# Substitutions in a nanobody against a PIN domain-containing protein

The target was a PIN domain-containing protein from Actinomycetes.

Target sequence: MLLDTHALLWLATDDDRLGPRSRARIAEAPRVHYSAVSISEIVIKHMLGRIDLPGGDRFPEVFAQMGLVELPFTSRHANALREEPELARRDPFDRFVLAQSFADGMPLLSADRALLELGRTWVHDARA

Starting nanobody, numbered sequentially and not by an antibody scheme: QVQLVESGGGLVQPGGSLRLSCAASGRDFSYLVMNWVRQPPGKGLEWVSGISPKGKYKTYADSVEGRFTIIRDNDKKMVYLQMTSLKTEDTAVYYCAKGLRGYTILDGGYEGQGTQVTVSS

Here is the predicted structure of the unmutated complex.
């Protein structure tokens, strides 16, 4: 199972925007992944003054300590962006995470409306 | 790194109560999911209860739901397991563990010696 950046942050901060069905999915999954792309998104938002780093100077190690597994971003993941041409003008971070979930055959928990509106069977609403 | 020390176990009669404590160290405790797991005599580890990083969300194994309560105090870096209506089946070594439920069972997120709970007449 792969988390998008919002689901990852909501898990780490007990945010109730991460819905009860999604919390049950995370609790029952044998492996829960976060993307290296999400680390980049968090760092950029932090540099812009928009968020604090989860774990402070333990960032990003705190996610591994939570028991999450990092998913590296590879050229195979990048090439999978071709599968969703209608997203070409969207913010790249969400597109990259979707491409990883497709290429690796992982269920994705996402809060992004554009991703959810694609109607992919393996993309689940993080708010549910 | 988070280090974990369990305490509060003992011998109790069926129907009795105990409160287990877990003292944690480390700066990132408030970002961790915390769990209690147990190992009954001659058996493998089983998951008992989990609590979200800020304590807002709590989960329980079916066998303990309604009898056990997990609590955390992030200021004191403590996790507790309040046990009531204890049964002989609750006899086990109890461990405090960090991380998601799947990680705890599969990859061994526990580090302490555990605390023995014995429920016997």

All structures and effects described here were computed, and none was measured in an experiment.

## R to D at position 27, K to D at position 54

In the starting design, which served as the current lead, binder R27 sat near the like-charged target R58, and binder K54 lay against target D14 with a backbone hydrogen bond. The mutant was computed to be strongly unfavorable and could not be placed reliably. An aspartate at 54 would probably repel target D14, though neither substitution was tested alone.

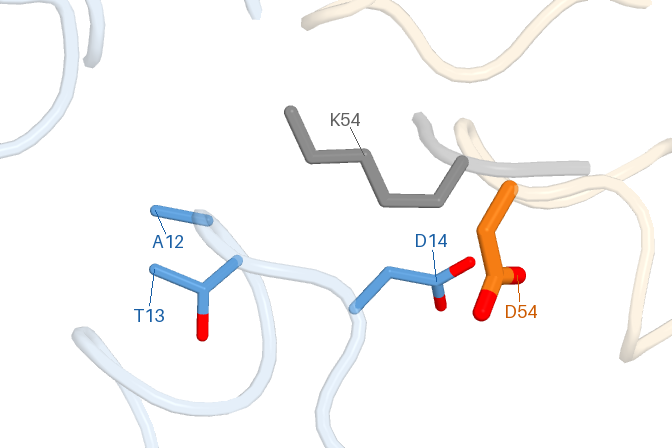
K to D at position 54, with the old side chain in gray, the new one in orange and target A12, T13 and D14 in blue. Only one of the repeated predictions is pictured each time, with dashes for its possible hydrogen bonds; the text follows the consensus of the predictions, so the two can differ.

## Y to F at position 31, L to F at position 100

Binder Y31 rested on target P54, G55 and V62. Binder L100 nestled among target I26, V32 and L68, its backbone hydrogen-bonded to that of M66. This pair was computed to be unfavorable, with an uncertain binding mode. A rigid ring may suit that hydrophobic patch less well than leucine, or the lost tyrosine hydroxyl may have mattered.

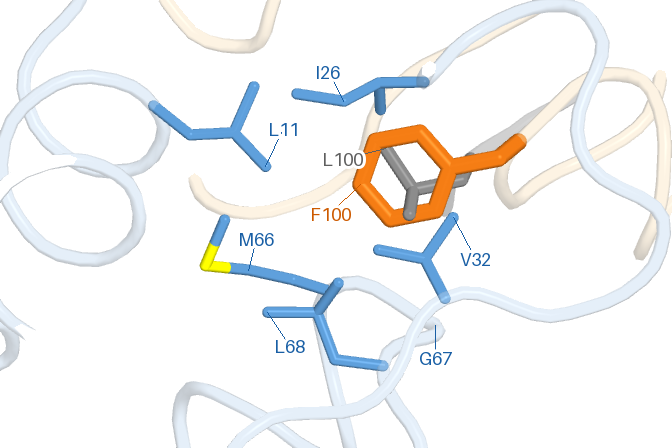
L to F at position 100, near target I26, V32, M66 and L68.

## Y to N at position 57, Y to D at position 103

Binder Y57 contacted target D14 and R23, while binder Y103 covered target G67. Replacing both was computed to be highly unfavorable. No dependable complex emerged, perhaps because short polar side chains could not fill in for the broad rings.

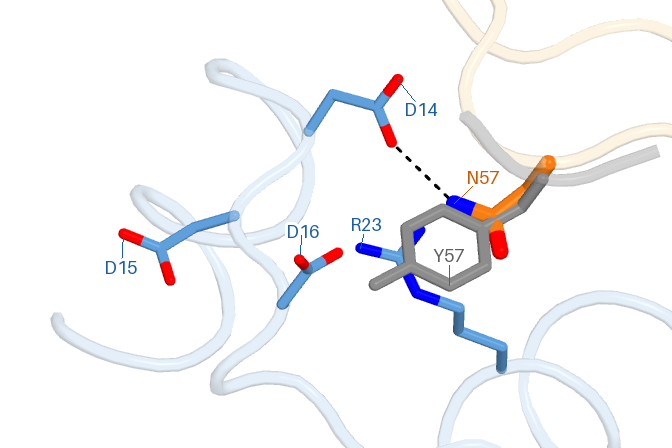
Y to N at position 57, beside target D14, D15, D16 and R23.

## K to N at position 56, L to F at position 100, Y to L at position 103

Binder K56 touched target D14, hydrogen-bonded to it through the backbone and formed a salt bridge with D16. Binder L100 occupied the hydrophobic patch, and Y103 lay on target G67. The combination was computed to be very unfavorable, and its placement was unresolved. Asparagine cannot keep the salt bridge, which may explain part of the cost.

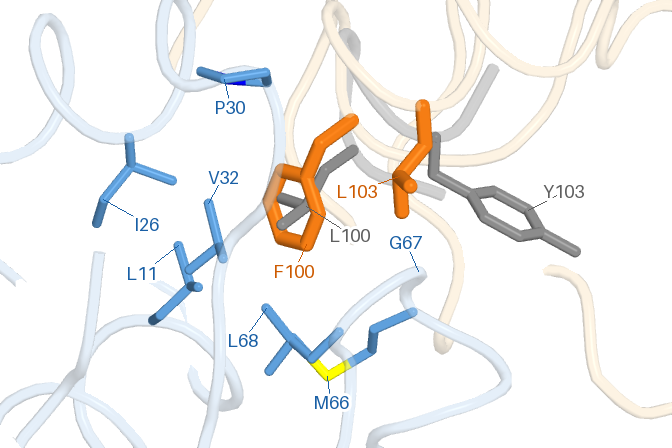
L to F at position 100 and Y to L at position 103, with target I26, V32 and G67.

## R to P at position 27, Y to F at position 57

Binder R27 was close to target R58, and binder Y57 leaned on target D14 and R23. The mutant was computed to be roughly neutral and was not kept. P27 had no lasting contact, while F57 touched target D14, D15, D16 and R23. This suggested that the ring at 57 mattered more than its hydroxyl.

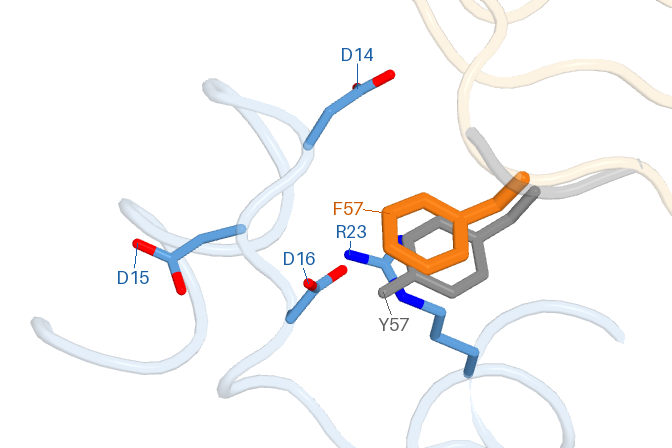
Y to F at position 57, with target D14, D15, D16 and R23.

## L to F at position 32, P to R at position 53, L to Y at position 106

Binder L32 met target Q65, binder P53 grazed target L11, A12 and D14, and binder L106 rested on target P30. Together the substitutions were computed to be unfavorable. F32 and Y106 kept those partners. R53 reached target A12 and M66, with hydrogen bonds to A12 and D14, but binder G55 lost its backbone bond to target D14. Arginine may have distorted the loop despite its new contacts.

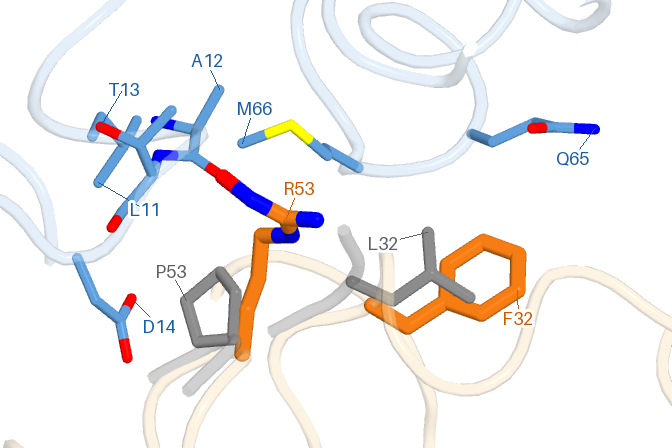
P to R at position 53 and L to F at position 32, near target A12, D14, Q65 and M66.

## Y to R at position 57, R to A at position 101

Binder Y57 lay against target D14 and R23, and binder R101 against target A27. The outcome was computed to be strongly unfavorable, with no trustworthy arrangement of the chains. Repulsion between the new arginine and target R23 was one possible cause, and alanine's short reach another.

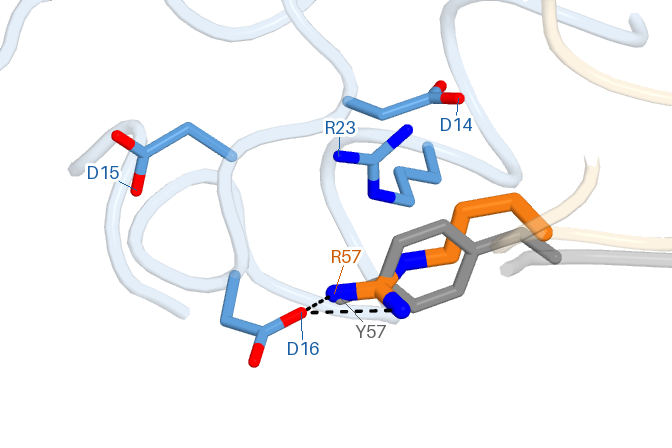
Y to R at position 57, next to target D14, D16 and R23.

## P to S at position 53, I to P at position 105

Binder P53 only brushed target L11, A12 and D14, and binder I105 had no regular partner. Changing them was computed to be very unfavorable and left the binding mode unclear. The old contacts did not explain this, but removing one proline and adding another could have reshaped both loops.

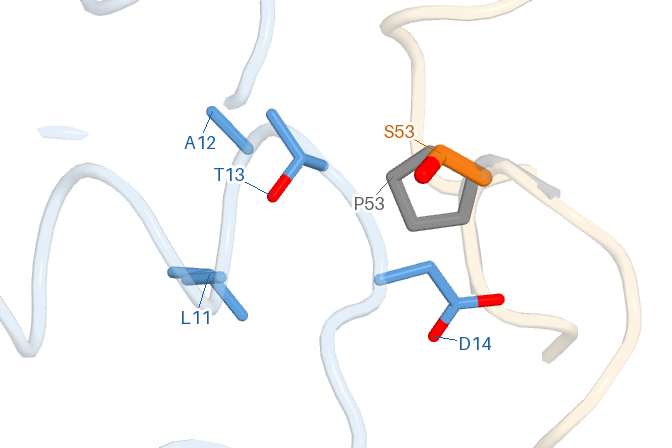
P to S at position 53, beside target L11 through D14.

## P to H at position 53, Y to E at position 57, L to W at position 106

Binder P53 and Y57 both bordered target D14, with Y57 also on target R23, and binder L106 touched target P30. This mutant was computed to be highly unfavorable and found no reliable position. Glutamate near the acidic target stretch from D14 to D16 was a plausible liability, as was the added bulk at 53.

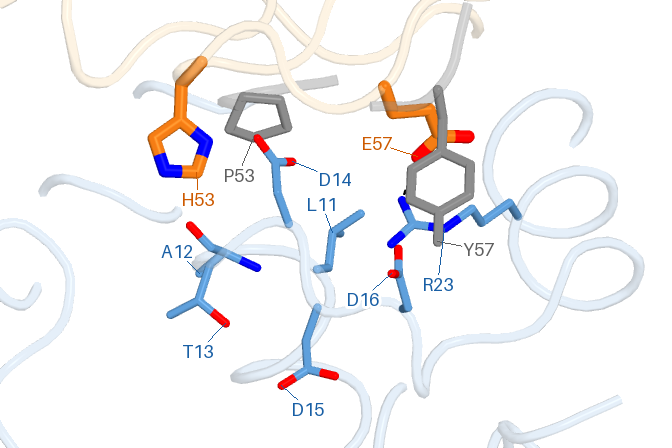
P to H at position 53 and Y to E at position 57, with target A12, D14, D16 and R23.

## S to K at position 52, K to Y at position 54, R to F at position 101

Binder S52 and the backbone of K54 hydrogen-bonded to target D14, while binder R101 contacted target A27. The set was computed to be strongly unfavorable, and no new contacts could be assigned with confidence. A long lysine in place of serine may have crowded the site holding target D14.

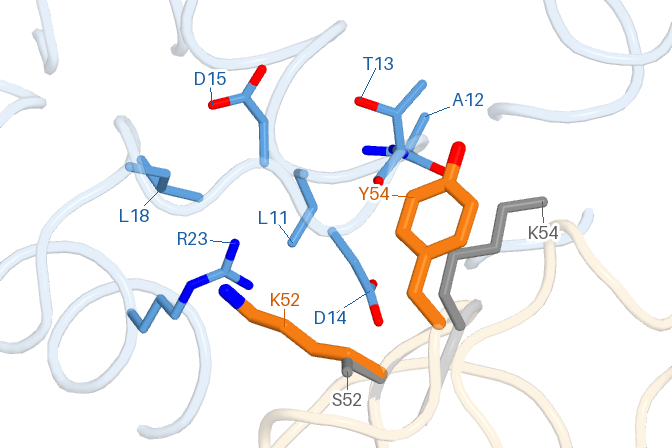
S to K at position 52 and K to Y at position 54, laid onto the earlier design's pose, near target D14, D15 and R23.

## P to K at position 53, R to Y at position 101

Binder P53 skimmed target L11, A12 and D14, and binder R101 rested on target A27. These substitutions were computed to be very unfavorable, leaving the complex poorly defined. Proline may have helped shape its loop, although it was never replaced alone.

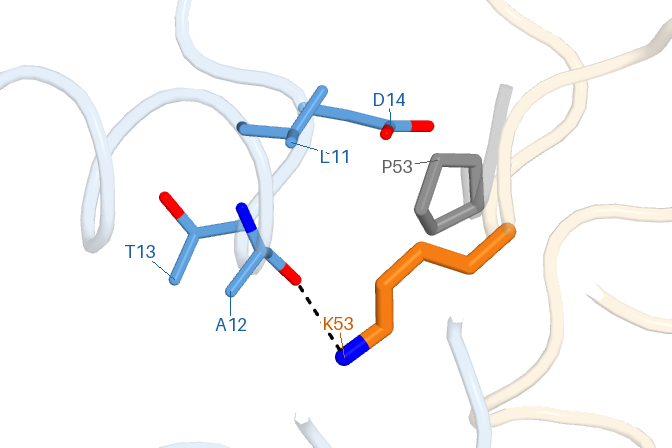
P to K at position 53, near target L11 through D14.

## Y to F at position 31, L to Y at position 100

Binder Y31 covered target P54, G55 and V62, and binder L100 sat among target I26, V32 and L68. The mutant was computed to be highly unfavorable, without a credible placement. It fared worse than the matching mutant with F100, suggesting that a hydroxyl added to the cost of a ring in this nonpolar patch.

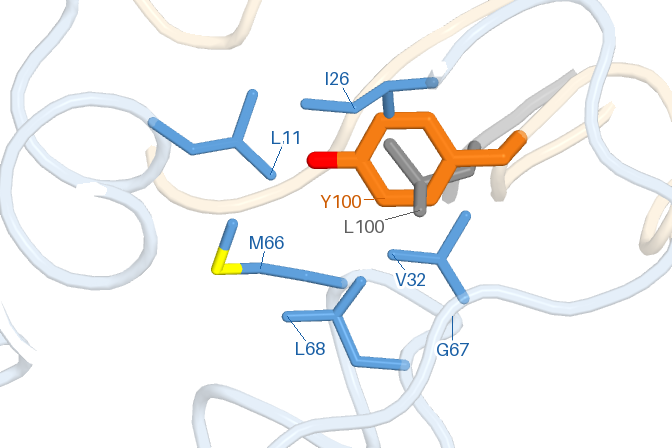
L to Y at position 100, among target I26, V32, M66 and L68.

## V to E at position 33, G to Y at position 102

Binder V33 had no consistent contact, and binder G102 lightly touched target A27, A29 and P30. The pair was computed to be favorable and replaced the starting design as the current lead. Y102 spread over target E28, A29 and P30, while E33 remained without a partner. Elsewhere, binder D28 shifted from target R58 to V62, binder R27 settled against R58, and binder L106 left target P30. The new ring probably covered unused surface, but an indirect contribution from E33 could not be excluded.

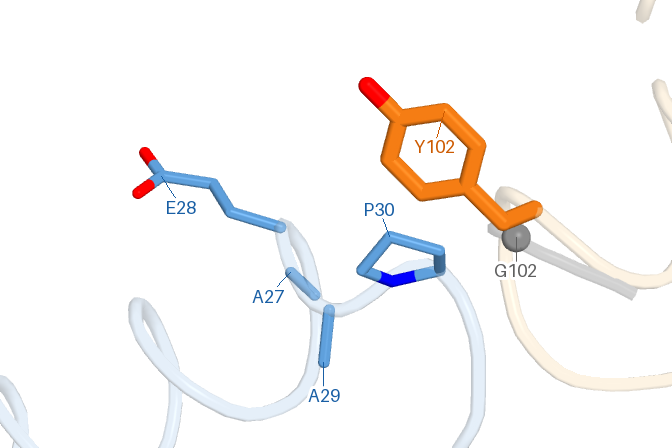
G to Y at position 102, with target A27 through P30.

## D to T at position 28, S to G at position 30, L to R at position 106

In the current lead, binder D28 touched target V62 and hydrogen-bonded to Q65, while binder S30 and L106 had no stable partners. Computed to be favorable, this mutant became the current lead. T28 kept the hydrogen bond and fitted against target R58, V62 and Q65, and binder R27 no longer rested on R58. G30 stayed clear, and R106 only grazed target P30. Threonine's ability to both pack and hydrogen-bond offered a likely explanation, though it was not isolated.

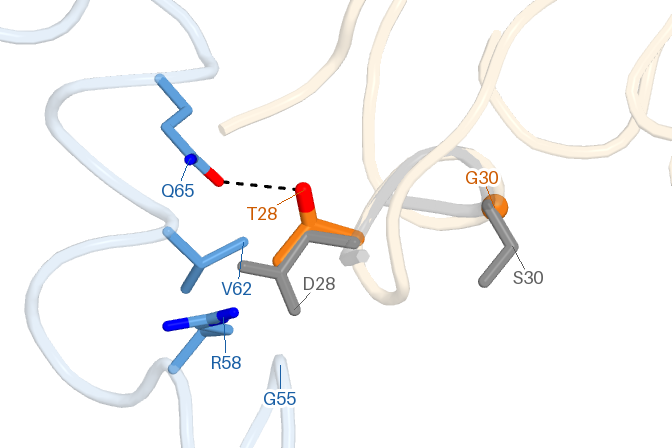
D to T at position 28 and S to G at position 30, near target G55, R58, V62 and Q65.

## I to L at position 105, D to G at position 107

Neither binder I105 nor D107 held a persistent contact in the current lead, although D107 had paired with target R31 in the starting design. The change was computed to be favorable, and both substitutions were carried forward. L105 and G107 also stayed off the target, so direct contacts did not explain the gain.

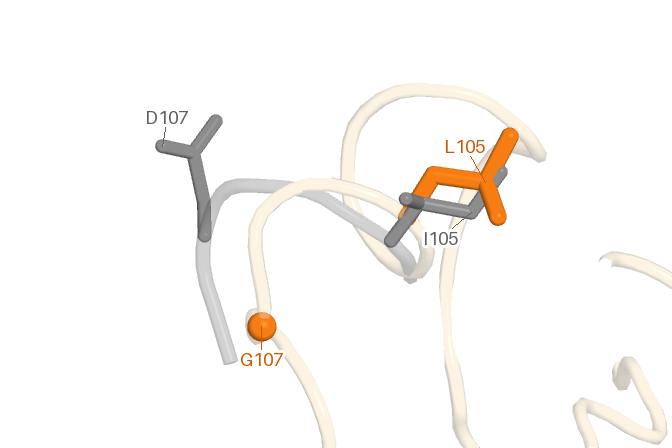
I to L at position 105 and D to G at position 107, with the old binder laid onto the new pose and no target residue close enough to draw.

## K to N at position 54, Y to H at position 102

Binder K54 lay on target D14 with a backbone hydrogen bond, and binder Y102 covered target E28, A29 and P30. Against the current lead, the mutant was computed to be unfavorable. N54 added a hydrogen bond to target D14, and H102 added one to the backbone of target E28. However, binder G55 and K56 lost their backbone bonds to D14, and K56 no longer lay against it. Those losses, or the smaller ring at 102, may have outweighed the new bonds.

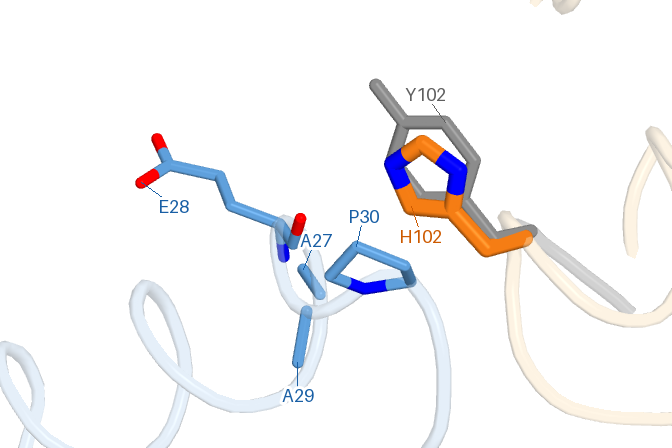
Y to H at position 102, beside target A27 through P30.

## L to F at position 100, Y to L at position 103

Binder L100 contacted target I26 and V32 and shared a backbone hydrogen bond with M66, while binder Y103 rested on target G67. The pair was computed to be unfavorable, so the current lead stood. F100 touched target L11, I26, G67 and L68 but lost V32 and the bond to M66. L103 only brushed target P30 and G67. The loop appeared to have shifted, and new hydrogen bonds from binder Y31 and Y102 to the target backbone did not seem to compensate.

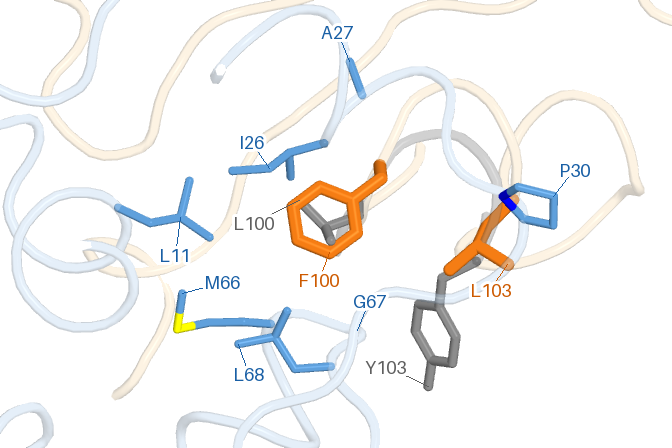
L to F at position 100 and Y to L at position 103, with target L11, I26, M66, G67 and L68.

## The resulting design and what the predictions favored

The best design carried T28, G30, E33, Y102, L105, R106 and G107. It was computed to be far more favorable than the start, with a confidently predicted interface.

Final sequence: QVQLVESGGGLVQPGGSLRLSCAASGRTFGYLEMNWVRQPPGKGLEWVSGISPKGKYKTYADSVEGRFTIIRDNDKKMVYLQMTSLKTEDTAVYYCAKGLRYYTLRGGGYEGQGTQVTVSS

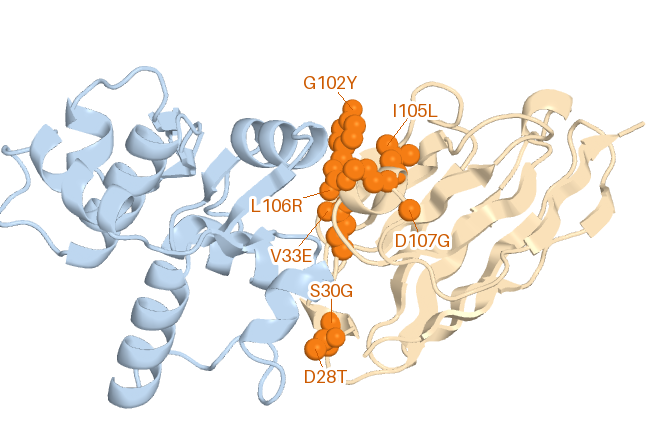
The whole final complex, with the target in pale blue, the binder in pale orange and side chains that differ from the start as orange spheres.

The predictions favored an intact binder loop around target D14: a small hydrogen-bonding serine at 52, proline at 53, and backbone bonds from K54, G55 and K56. Positive K56 paired with target D16, and an aromatic ring at 57, tyrosine or phenylalanine, lay against target D14 and R23.

At the target's I26 and V32 patch, the models preferred leucine at binder position 100, with its backbone bonded to target M66. Binder tyrosines at 102, 103 and 31 covered the target around P30, G67 and P54, respectively. A compact, hydrogen-bonding threonine at 28 and a leucine at 32 suited the surface around target Q65.

The predictions argued against acidic residues facing target D14 to D16, aromatic rings at binder position 100, and loss of binder P53 or the rings at 57 and 103. Extra contacts did not help when existing backbone hydrogen bonds were lost. Because every mutant combined substitutions, these preferences at single positions remained inferences.